# Fitting a helical minibinder to an SH3 domain-containing protein

The surface this binder covers is a patch of strands bordered by loops, on an SH3 domain-containing protein from Eubacteriales. The strands offer nonpolar side chains to pack against, while the loops present a proline, a tyrosine, several positive charges and backbone groups available for hydrogen bonding.

Target sequence: MIGIKNETAEAEEVWYRVRKTWADAATQKGAFHSLENAKRCADENEGYSVFDESGKVIYSNATFTPYLVRVSIEDLNIRKGPGTDYDKTGKYTGKGAFTIVEEAEGKGASLWGLLKSYQKNRDGWISMDYAEKV

Starting binder, 86 residues: SKLLKKIIKLAKKLFKILYPFLSKKLRKFIEEQIEEAEENGSEKLAANVLEHLRLQMLVNKKTKKKAKKYDKELEEIKKEFEKENQ

Backbone model:
């Protein structure tokens, strides 16, 4: 077993914590100085992430389950990122059924979803305010 | 359309494999979408349903290996779809 990764700054105590969410400290599976050990812990616990001391996600074993949505408007913009501050691709979803493969918060909507369609040139981020989860 | 028939046929195969793992609501919705695609001749609708089913097979440990059986057919359909629907 090889993998002593932290060779240095022991004087600067850095903790990586493995939890389902940062806010739910009761779910914590461990706390580690070694990022590699924290990642391994997360890998052994489905849906868990490694957080730094500020609560920033460093690594995640959360599996996103794709889900289907229905869009009933013709002109829902597809954007290059999750927010109205990201450029439009210039394409619309059109009406139909679409798969969401990722979610993110961002400006201009309560939630943004990453659309994966059969046409690569229509993939991108949409406002979930105009999509109905199936 | 020959392409529409290919898409529907494969979508129905994947749907049958995934059926035990899908919620009642999702089962009904997918059945309705396949039916709508057949009635309206919508290759786009059928293809999006097929893509969803493909993704569901890949994230499910019990169907992931079986999904590889269909990789060639899925890739061929995807290429044909992109040519026709630029």
């Amino acid at each position: 077993m090889i993998g002593i990764k932290n060779e240095t700054a022991e004087a600067e105590e850095v903790w990586y914590r493995v939890r389902k969410t940062w806010a739910d400290a009761a779910t914590q599976k461990g706390a580690f100085h070694s990022l590699e050990n924290a990642k391994r812990c997360a890998d052994e616990n489905e849906g868990y992430s490694v957080f730094d001391e500020s609560g920033k996600v460093i690594y995640s074993n959360a599996t996103f389950t794709p889900y289907l949505v229905r869009v009933s408007i013709e002109d829902l913009n597809i954007r290059k990122g999750p927010g109205t501050d990201y450029d439009k691709t210039g394409k619309y979803t059109g009406k139909g059924a679409f798969t969401i493969v990722e979610e993110a918060e961002g400006k201009g909507a309560s939630l943004w979803g990453l659309l994966k369609s059969y046409q690569k040139n229509r993939d991108g981020w949409i406002s979930m305010d105009y999509a109905e989860k199936v | 359309s020959k392409l529409l028939k290919k898409i529907i046929k494969l979508a129905k195969k994947l749907f049958k494999i995934l059926y035990p793992f899908l919620s009642k609501k999702l089962r009904k919705f997918i059945e309705e979408q396949i039916e709508e695609a057949e009635e309206n001749g919508s290759e786009k609708l059928a293809a999006n349903v097929l893509e969803h089913l493909r993704l569901q097979m890949l994230v499910n440990k019990k169907t992931k290996k079986k999904a590889k059986k269909y990789d060639k057919e899925l890739e061929e359909i995807k290429k044909e779809f992109e040519k026709e629907n630029q």

All structures and changes in binding described here come from computation, with nothing measured at the bench.

In the starting model, three binder helices meet the target. Helix 2 lays Leu26 and Phe29 against target Leu68 and Val134. Helix 3 runs across the site, from target Tyr118 past Thr99 to Pro66. Helix 4 lies along the target loop that carries Tyr118 and Gln119. Each mutant is made from the best design so far and compared with it.

## 1. Leu26Ser

Predicted binding is reduced by Leu26Ser. In binder helix 2, the leucine rests against target Leu68 and Val134, whereas the small, polar serine only grazes Val134. Binder Lys25 gains a hydrogen bond to the backbone of target Lys133, but this apparently cannot make up for the lost nonpolar packing. The starting design is kept.

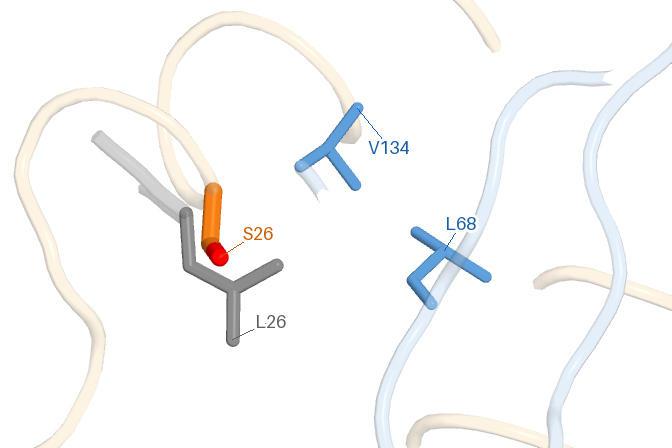
Leu26Ser beside target Leu68 and Val134, with the old side chain in gray, the new one in orange and target residues in blue. The close-ups each come from a single predicted structure, whose polar contacts are dashed; the text counts only contacts that most of the models share.

## 2. Leu55Phe

The predicted effect of Leu55Phe is negative. Binder Leu55, in helix 3, contacts target Thr99 and Lys116. Phenylalanine keeps Lys116 and reaches Pro66 and Val101, but leaves Thr99. Binder Leu50 also loses its packing against target Tyr118, and binder Lys78 a hydrogen bond to that residue. The bulky ring may win its new contacts at the expense of the fit nearby, and the edit is dropped.

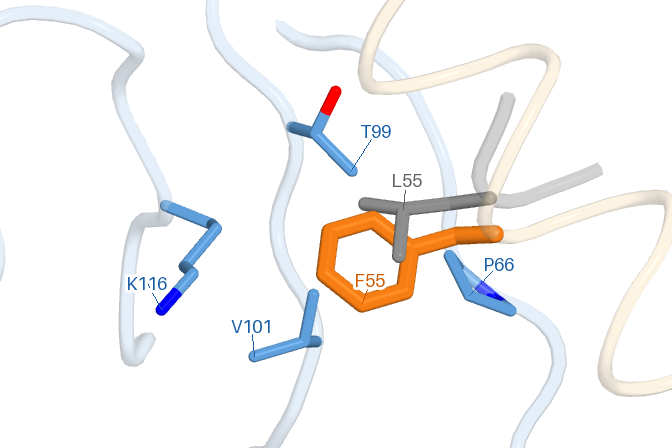
Leu55Phe with target Pro66, Thr99, Val101 and Lys116.

## 3. Leu26Phe

Leu26Phe is predicted to be severely damaging. The binder can no longer be placed on the target with confidence, so there are no new contacts to interpret. Possibly the space that leucine fills beside target Leu68 and Val134 does not suit a rigid aromatic ring. With serine also unfavorable, both size and nonpolar character seem to matter here, and Leu26 stays.

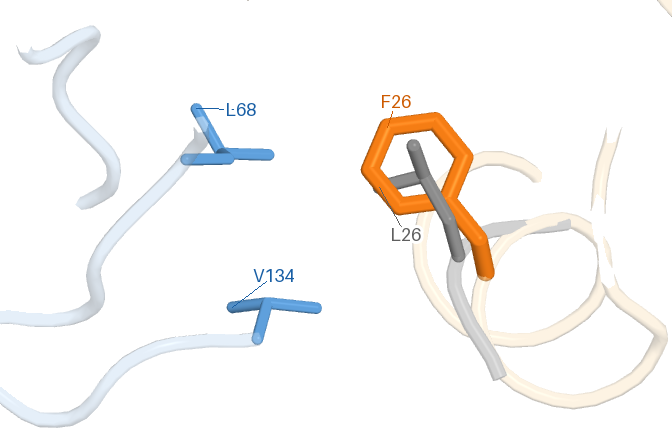
Leu26Phe with target Leu68 and Val134.

## 4. Gln56Asn

With Gln56Asn, predicted binding is essentially unchanged. The shorter amide, in binder helix 3, keeps the hydrogen bond to the backbone of target Pro66 and also packs against that proline. Binder His52 gains packing with target Thr99, while binder Leu26 loses target Leu68 and binder Asn48 loses its bond to the target Tyr118 backbone. These gains and losses may cancel, and the edit is not adopted.

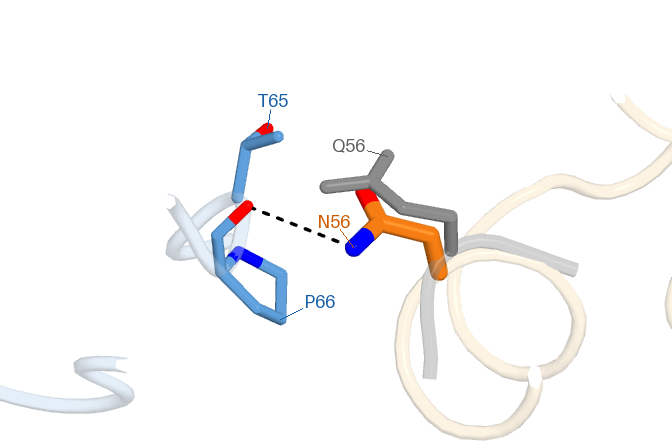
Gln56Asn next to target Thr65 and Pro66.

## 5. Leu26Ala/Leu74Phe

The mutant Leu26Ala/Leu74Phe is inferior by the score. Like serine, alanine at binder position 26 gives up target Leu68 and scarcely reaches Val134. In helix 4, the backbone of binder Leu74 forms a hydrogen bond to target Tyr118, but Phe74 makes only marginal contact. Trimming Leu26 is a plausible cause, although the two edits cannot be separated here. Neither is kept.

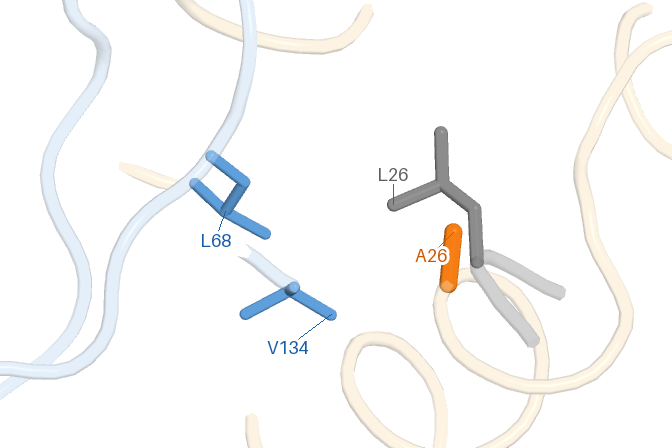
The Leu26Ala edit with target Leu68 and Val134.

## 6. Leu55Ile/Ile77Leu

Predicted binding is greatly improved by Leu55Ile/Ile77Leu. Binder Ile55 retains the leucine's contacts with target Thr99 and Lys116 and adds Pro66. In helix 4, binder Ile77 packs against target Tyr118, while its replacement hardly meets that ring.

Leucine and isoleucine have the same atoms but branch at different points, so these edits change shape while preserving nonpolar character. Branching nearer the backbone may let Ile55 reach Pro66 without leaving Thr99, though this mutant alone cannot assign the gain to either edit. Both are carried forward in the new best design so far.

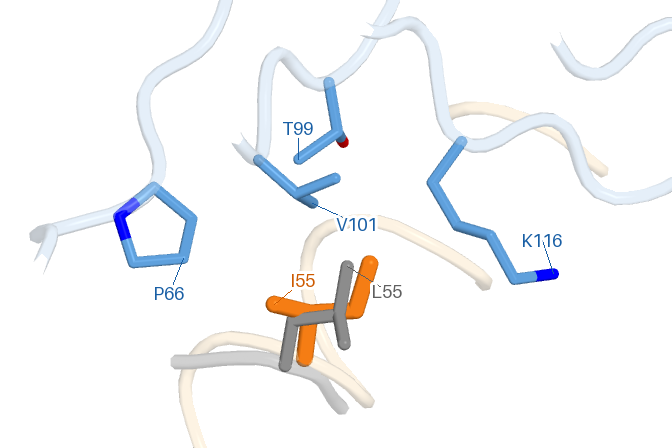
The Leu55Ile edit among target Pro66, Thr99, Val101 and Lys116.

## 7. Ile55Phe/Leu74Ile

Ile55Phe/Leu74Ile has a strongly negative predicted effect. Beforehand, binder Ile55 sits against target Pro66, Thr99 and Lys116, and binder Leu74 only brushes target Tyr118. The mutant yields no reliable bound arrangement. Phenylalanine at position 55 is the likelier culprit, since it is also unfavorable alone in mutant 2, but Ile74 may contribute. Both edits are discarded.

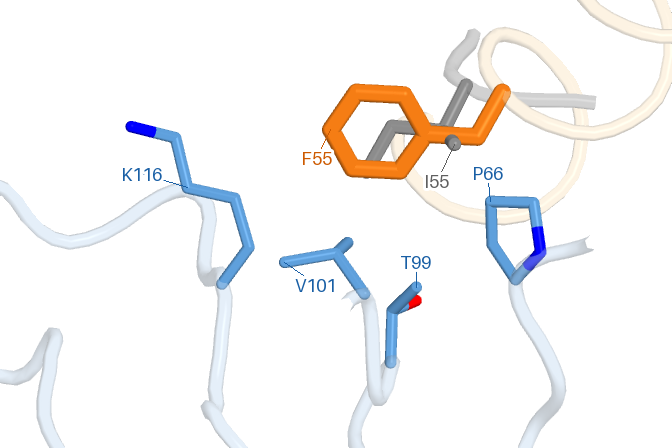
The Ile55Phe edit with target Pro66, Thr99, Val101 and Lys116.

## 8. His52Met

His52Met sharply reduces predicted binding. From the middle of binder helix 3, the histidine packs against target Tyr67 and Leu68 and hydrogen-bonds to Thr99. Methionine contacts Leu68 and Ala97, losing both Tyr67 and the hydrogen bond. This spot seems to favor a flat ring with polar nitrogens, a combination that a flexible thioether cannot supply. His52 is retained.

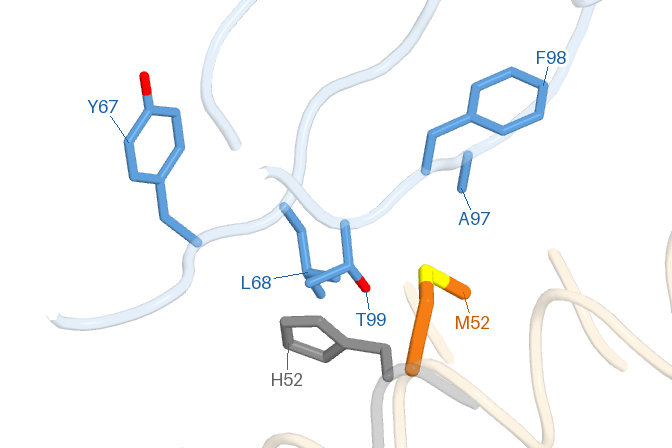
His52Met with target Tyr67, Leu68, Ala97, Phe98 and Thr99.

## 9. Asn48Ile

By the score, Asn48Ile is far inferior. Binder Asn48, in helix 3, lies against target Phe98 and hydrogen-bonds to the backbone of target Tyr118. The mutant's placement is too uncertain for its contacts to be read. Isoleucine has no polar side-chain atoms, so it may leave that backbone group covered and without a partner. The edit is rejected.

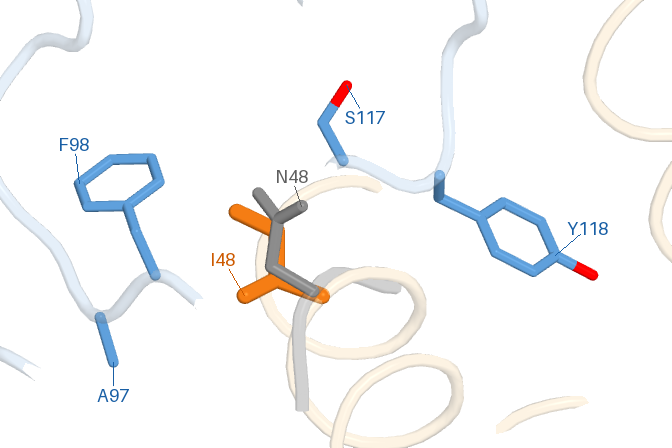
Asn48Ile with target Ala97, Phe98, Ser117 and Tyr118.

## 10. Leu77Ile

Leu77Ile, which reverses one edit of mutant 6, is predicted to be damaging. Isoleucine restores packing against target Tyr118, which the leucine hardly touches, so the contacts do not explain the result. Leucine's greater tendency to form helices is one possible reason. The comparison does show that binder Leu77 contributes to the predicted gain when Ile55 is present, and it stays.

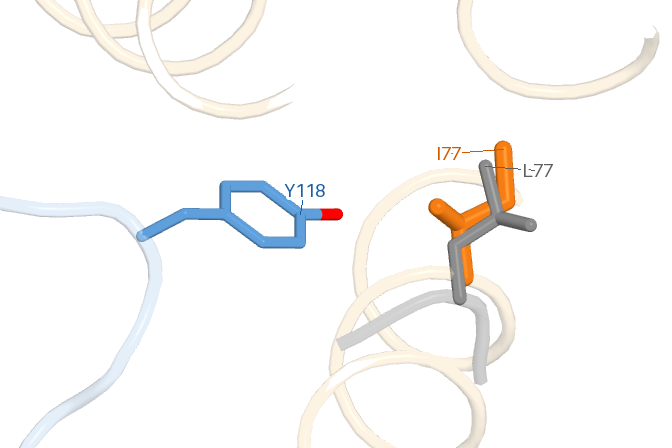
Leu77Ile beside target Tyr118.

## 11. Asn48Asp

Asn48Asp is predicted to be advantageous. Aspartate preserves the packing against target Phe98 and the hydrogen bond to the Tyr118 backbone, and it adds a hydrogen bond to target Ser117. Binder Leu45 also comes to rest on target Gly96.

The carboxylate is about the size of the amide it replaces, but both of its oxygens accept hydrogen bonds. Its charge may also suit a target loop that carries Lys116, Lys120 and Arg122, although it forms no salt bridge in the model. Asp48 joins Ile55 and Leu77 in the best design so far.

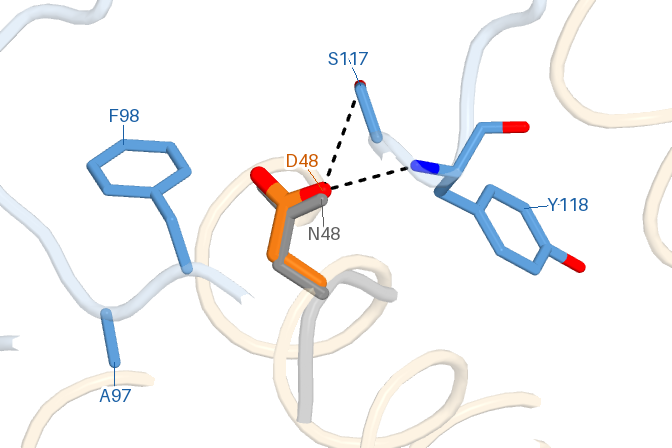
Asn48Asp with target Ala97, Phe98, Ser117 and Tyr118.

## 12. Val59Ala

Predicted binding is much reduced with Val59Ala. Binder Val59, further along helix 3, packs against the ring of target Pro66, which alanine can only just reach. Elsewhere, binder Gln33 gains contact with target Ala97, and binder Leu45 leaves target Gly96. So large a penalty for removing two methyl groups suggests that covering Pro66 matters. Val59 is kept.

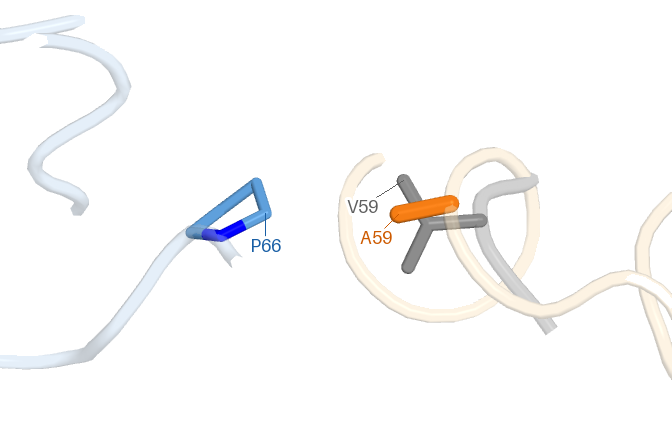
Val59Ala beside target Pro66.

## 13. Phe29Gln/Glu51Asp

The predicted effect of Phe29Gln/Glu51Asp is strongly negative. In helix 2, binder Phe29 spans target Leu68, Arg70, Ala97 and Val134. Glutamine keeps only Val134, packing against it and bonding to its backbone. In helix 3, binder Glu51 forms a salt bridge with target Lys116 and leans on Tyr118. The shorter aspartate loses that bridge, instead touching Ser117 and bonding to the Tyr118 backbone.

The binder shifts as well: its Lys25 and Leu26 lose their packing, while its Glu36 gains a salt bridge with target Arg70. Loss of the aromatic packing, the original charge pair or both could be responsible. Neither edit goes forward.

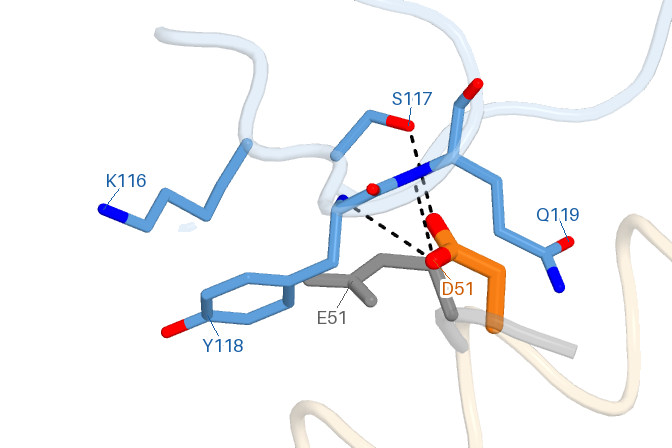
The Glu51Asp edit with target Lys116, Ser117, Tyr118 and Gln119.

## 14. Asp48Asn/Glu82Asp

Asp48Asn/Glu82Asp is inferior by the score. Returning binder position 48 to asparagine removes the hydrogen bond to target Ser117. In helix 4, binder Glu82 bonds to the backbone of target Lys120, whereas Asp82 merely skims Tyr118 and Lys120. Binder Lys44 loses its bond to the target Thr93 backbone, and binder Leu45 its contact with target Gly96. Mutant 11 points to position 48 as the probable cause, and the pair is dropped.

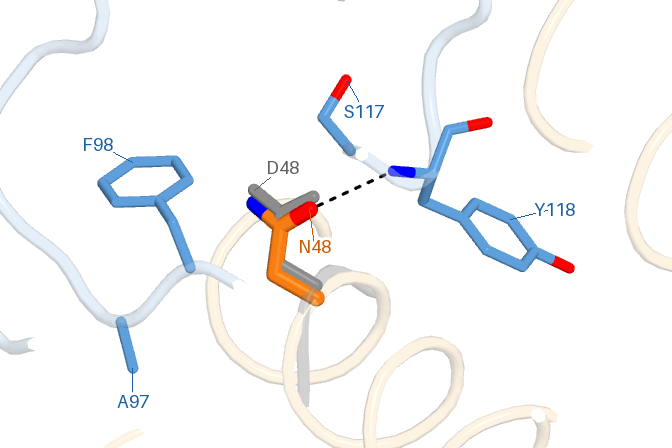
The Asp48Asn edit with target Ala97, Phe98, Ser117 and Tyr118.

## 15. Glu82Asp

On its own, Glu82Asp is predicted to be tolerated, with little change either way. The bond to the target Lys120 backbone is again lost, as is one between binder Asn85 and target Gln119. In possible compensation, binder Lys44 gains packing with Gln119, and binder Lys78 no longer sits near the like charge of target Lys116. This supports attributing the previous decline to Asp48Asn. With no gain, Glu82 remains.

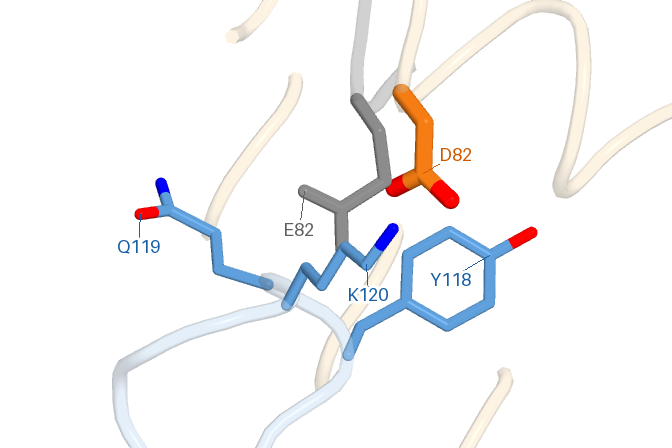
Glu82Asp with target Tyr118, Gln119 and Lys120.

## 16. Lys66Glu/Glu82Asp

Lys66Glu/Glu82Asp leaves predicted binding about unchanged. Binder position 66, in helix 4, has no consistent contact with the target as either lysine or glutamate, which probably explains why its charge can be reversed. Asp82 now rests against target Lys120 without glutamate's hydrogen bond. The surrounding changes resemble those of mutant 15, and binder Lys44 also loses its bond to target Thr93. Neither edit is adopted.

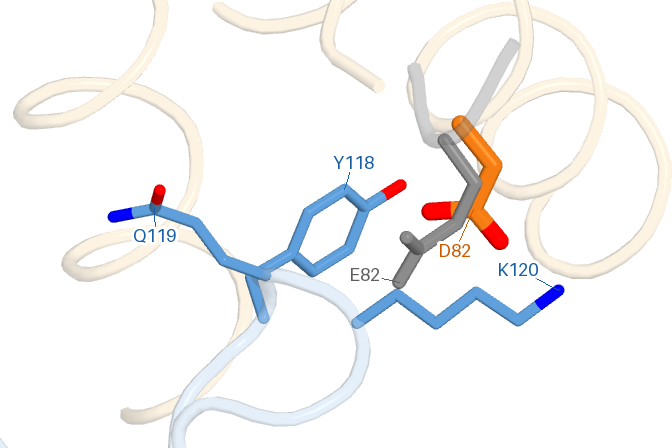
The Glu82Asp edit of this pair, with target Tyr118, Gln119 and Lys120.

## 17. Ala47Gly

The predicted effect of Ala47Gly is roughly neutral. The methyl group of binder Ala47, in helix 3, touches target Tyr118, and glycine leaves little of that contact. Binder Leu45 leaves target Gly96, and binder Lys78 and Asn85 each lose a hydrogen bond to the target loop. Several other binder residues surround Tyr118, which may make this methyl dispensable. Ala47 is retained.

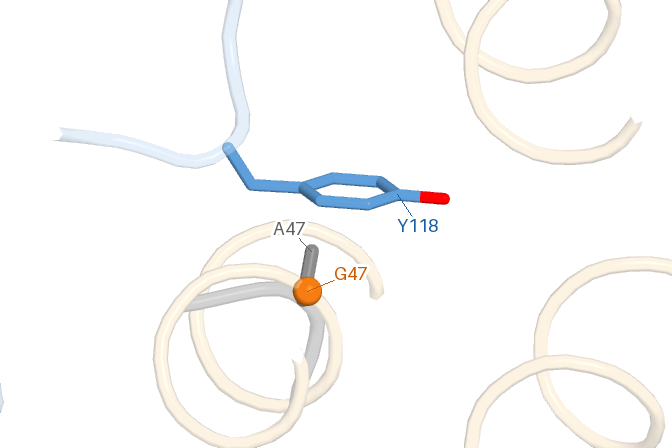
Ala47Gly beside target Tyr118.

## What this target wants from a binder

The best design overall is mutant 11, which carries Asn48Asp/Leu55Ile/Ile77Leu. Its predicted binding is greatly improved over the start, and its interface is modelled with confidence.

Final binder: SKLLKKIIKLAKKLFKILYPFLSKKLRKFIEEQIEEAEENGSEKLAADVLEHLRIQMLVNKKTKKKAKKYDKELEELKKEFEKENQ

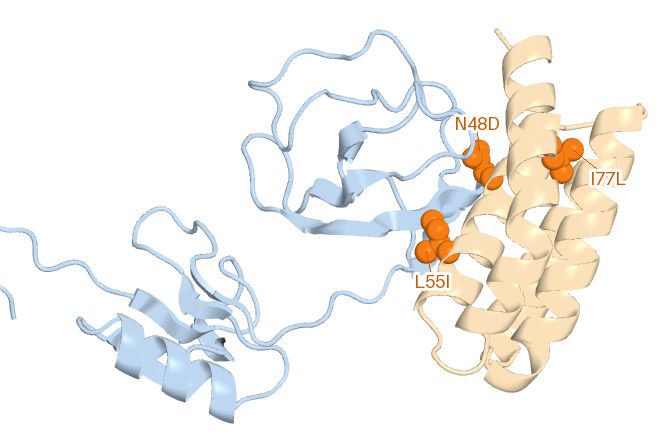
The final complex, with the target in pale blue, the binder in pale orange and the edited side chains Asp48, Ile55 and Leu77 as orange spheres.

The predictions favor a binder whose helix 3 combines well-placed polar groups with compact nonpolar side chains. Aspartate is the best residue tried at binder position 48, where it bonds to target Ser117 and the Tyr118 backbone. Histidine at 52 packs against target Tyr67 and Leu68 while bonding to Thr99. Isoleucine at 55 and valine at 59 cover target Pro66, and either glutamine or asparagine at 56 can bond to its backbone.

On the flanking helices, the predictions favor leucine at binder position 26, against target Leu68 and Val134, and leucine at 77 despite its slight contact. Binder Phe29 on the nonpolar patch and Glu51 opposite target Lys116 look worth preserving, although they were only changed together. Binder positions 47, 66 and 82 tolerate the edits tried.

The changes to avoid, by these predictions, are phenylalanine at binder positions 26 and 55, smaller side chains at 26 and 59, and nonpolar replacements for the hydrogen-bonding residues at 48 and 52. The predicted gains all come from edits that keep a side chain's size while adjusting its branching or charge.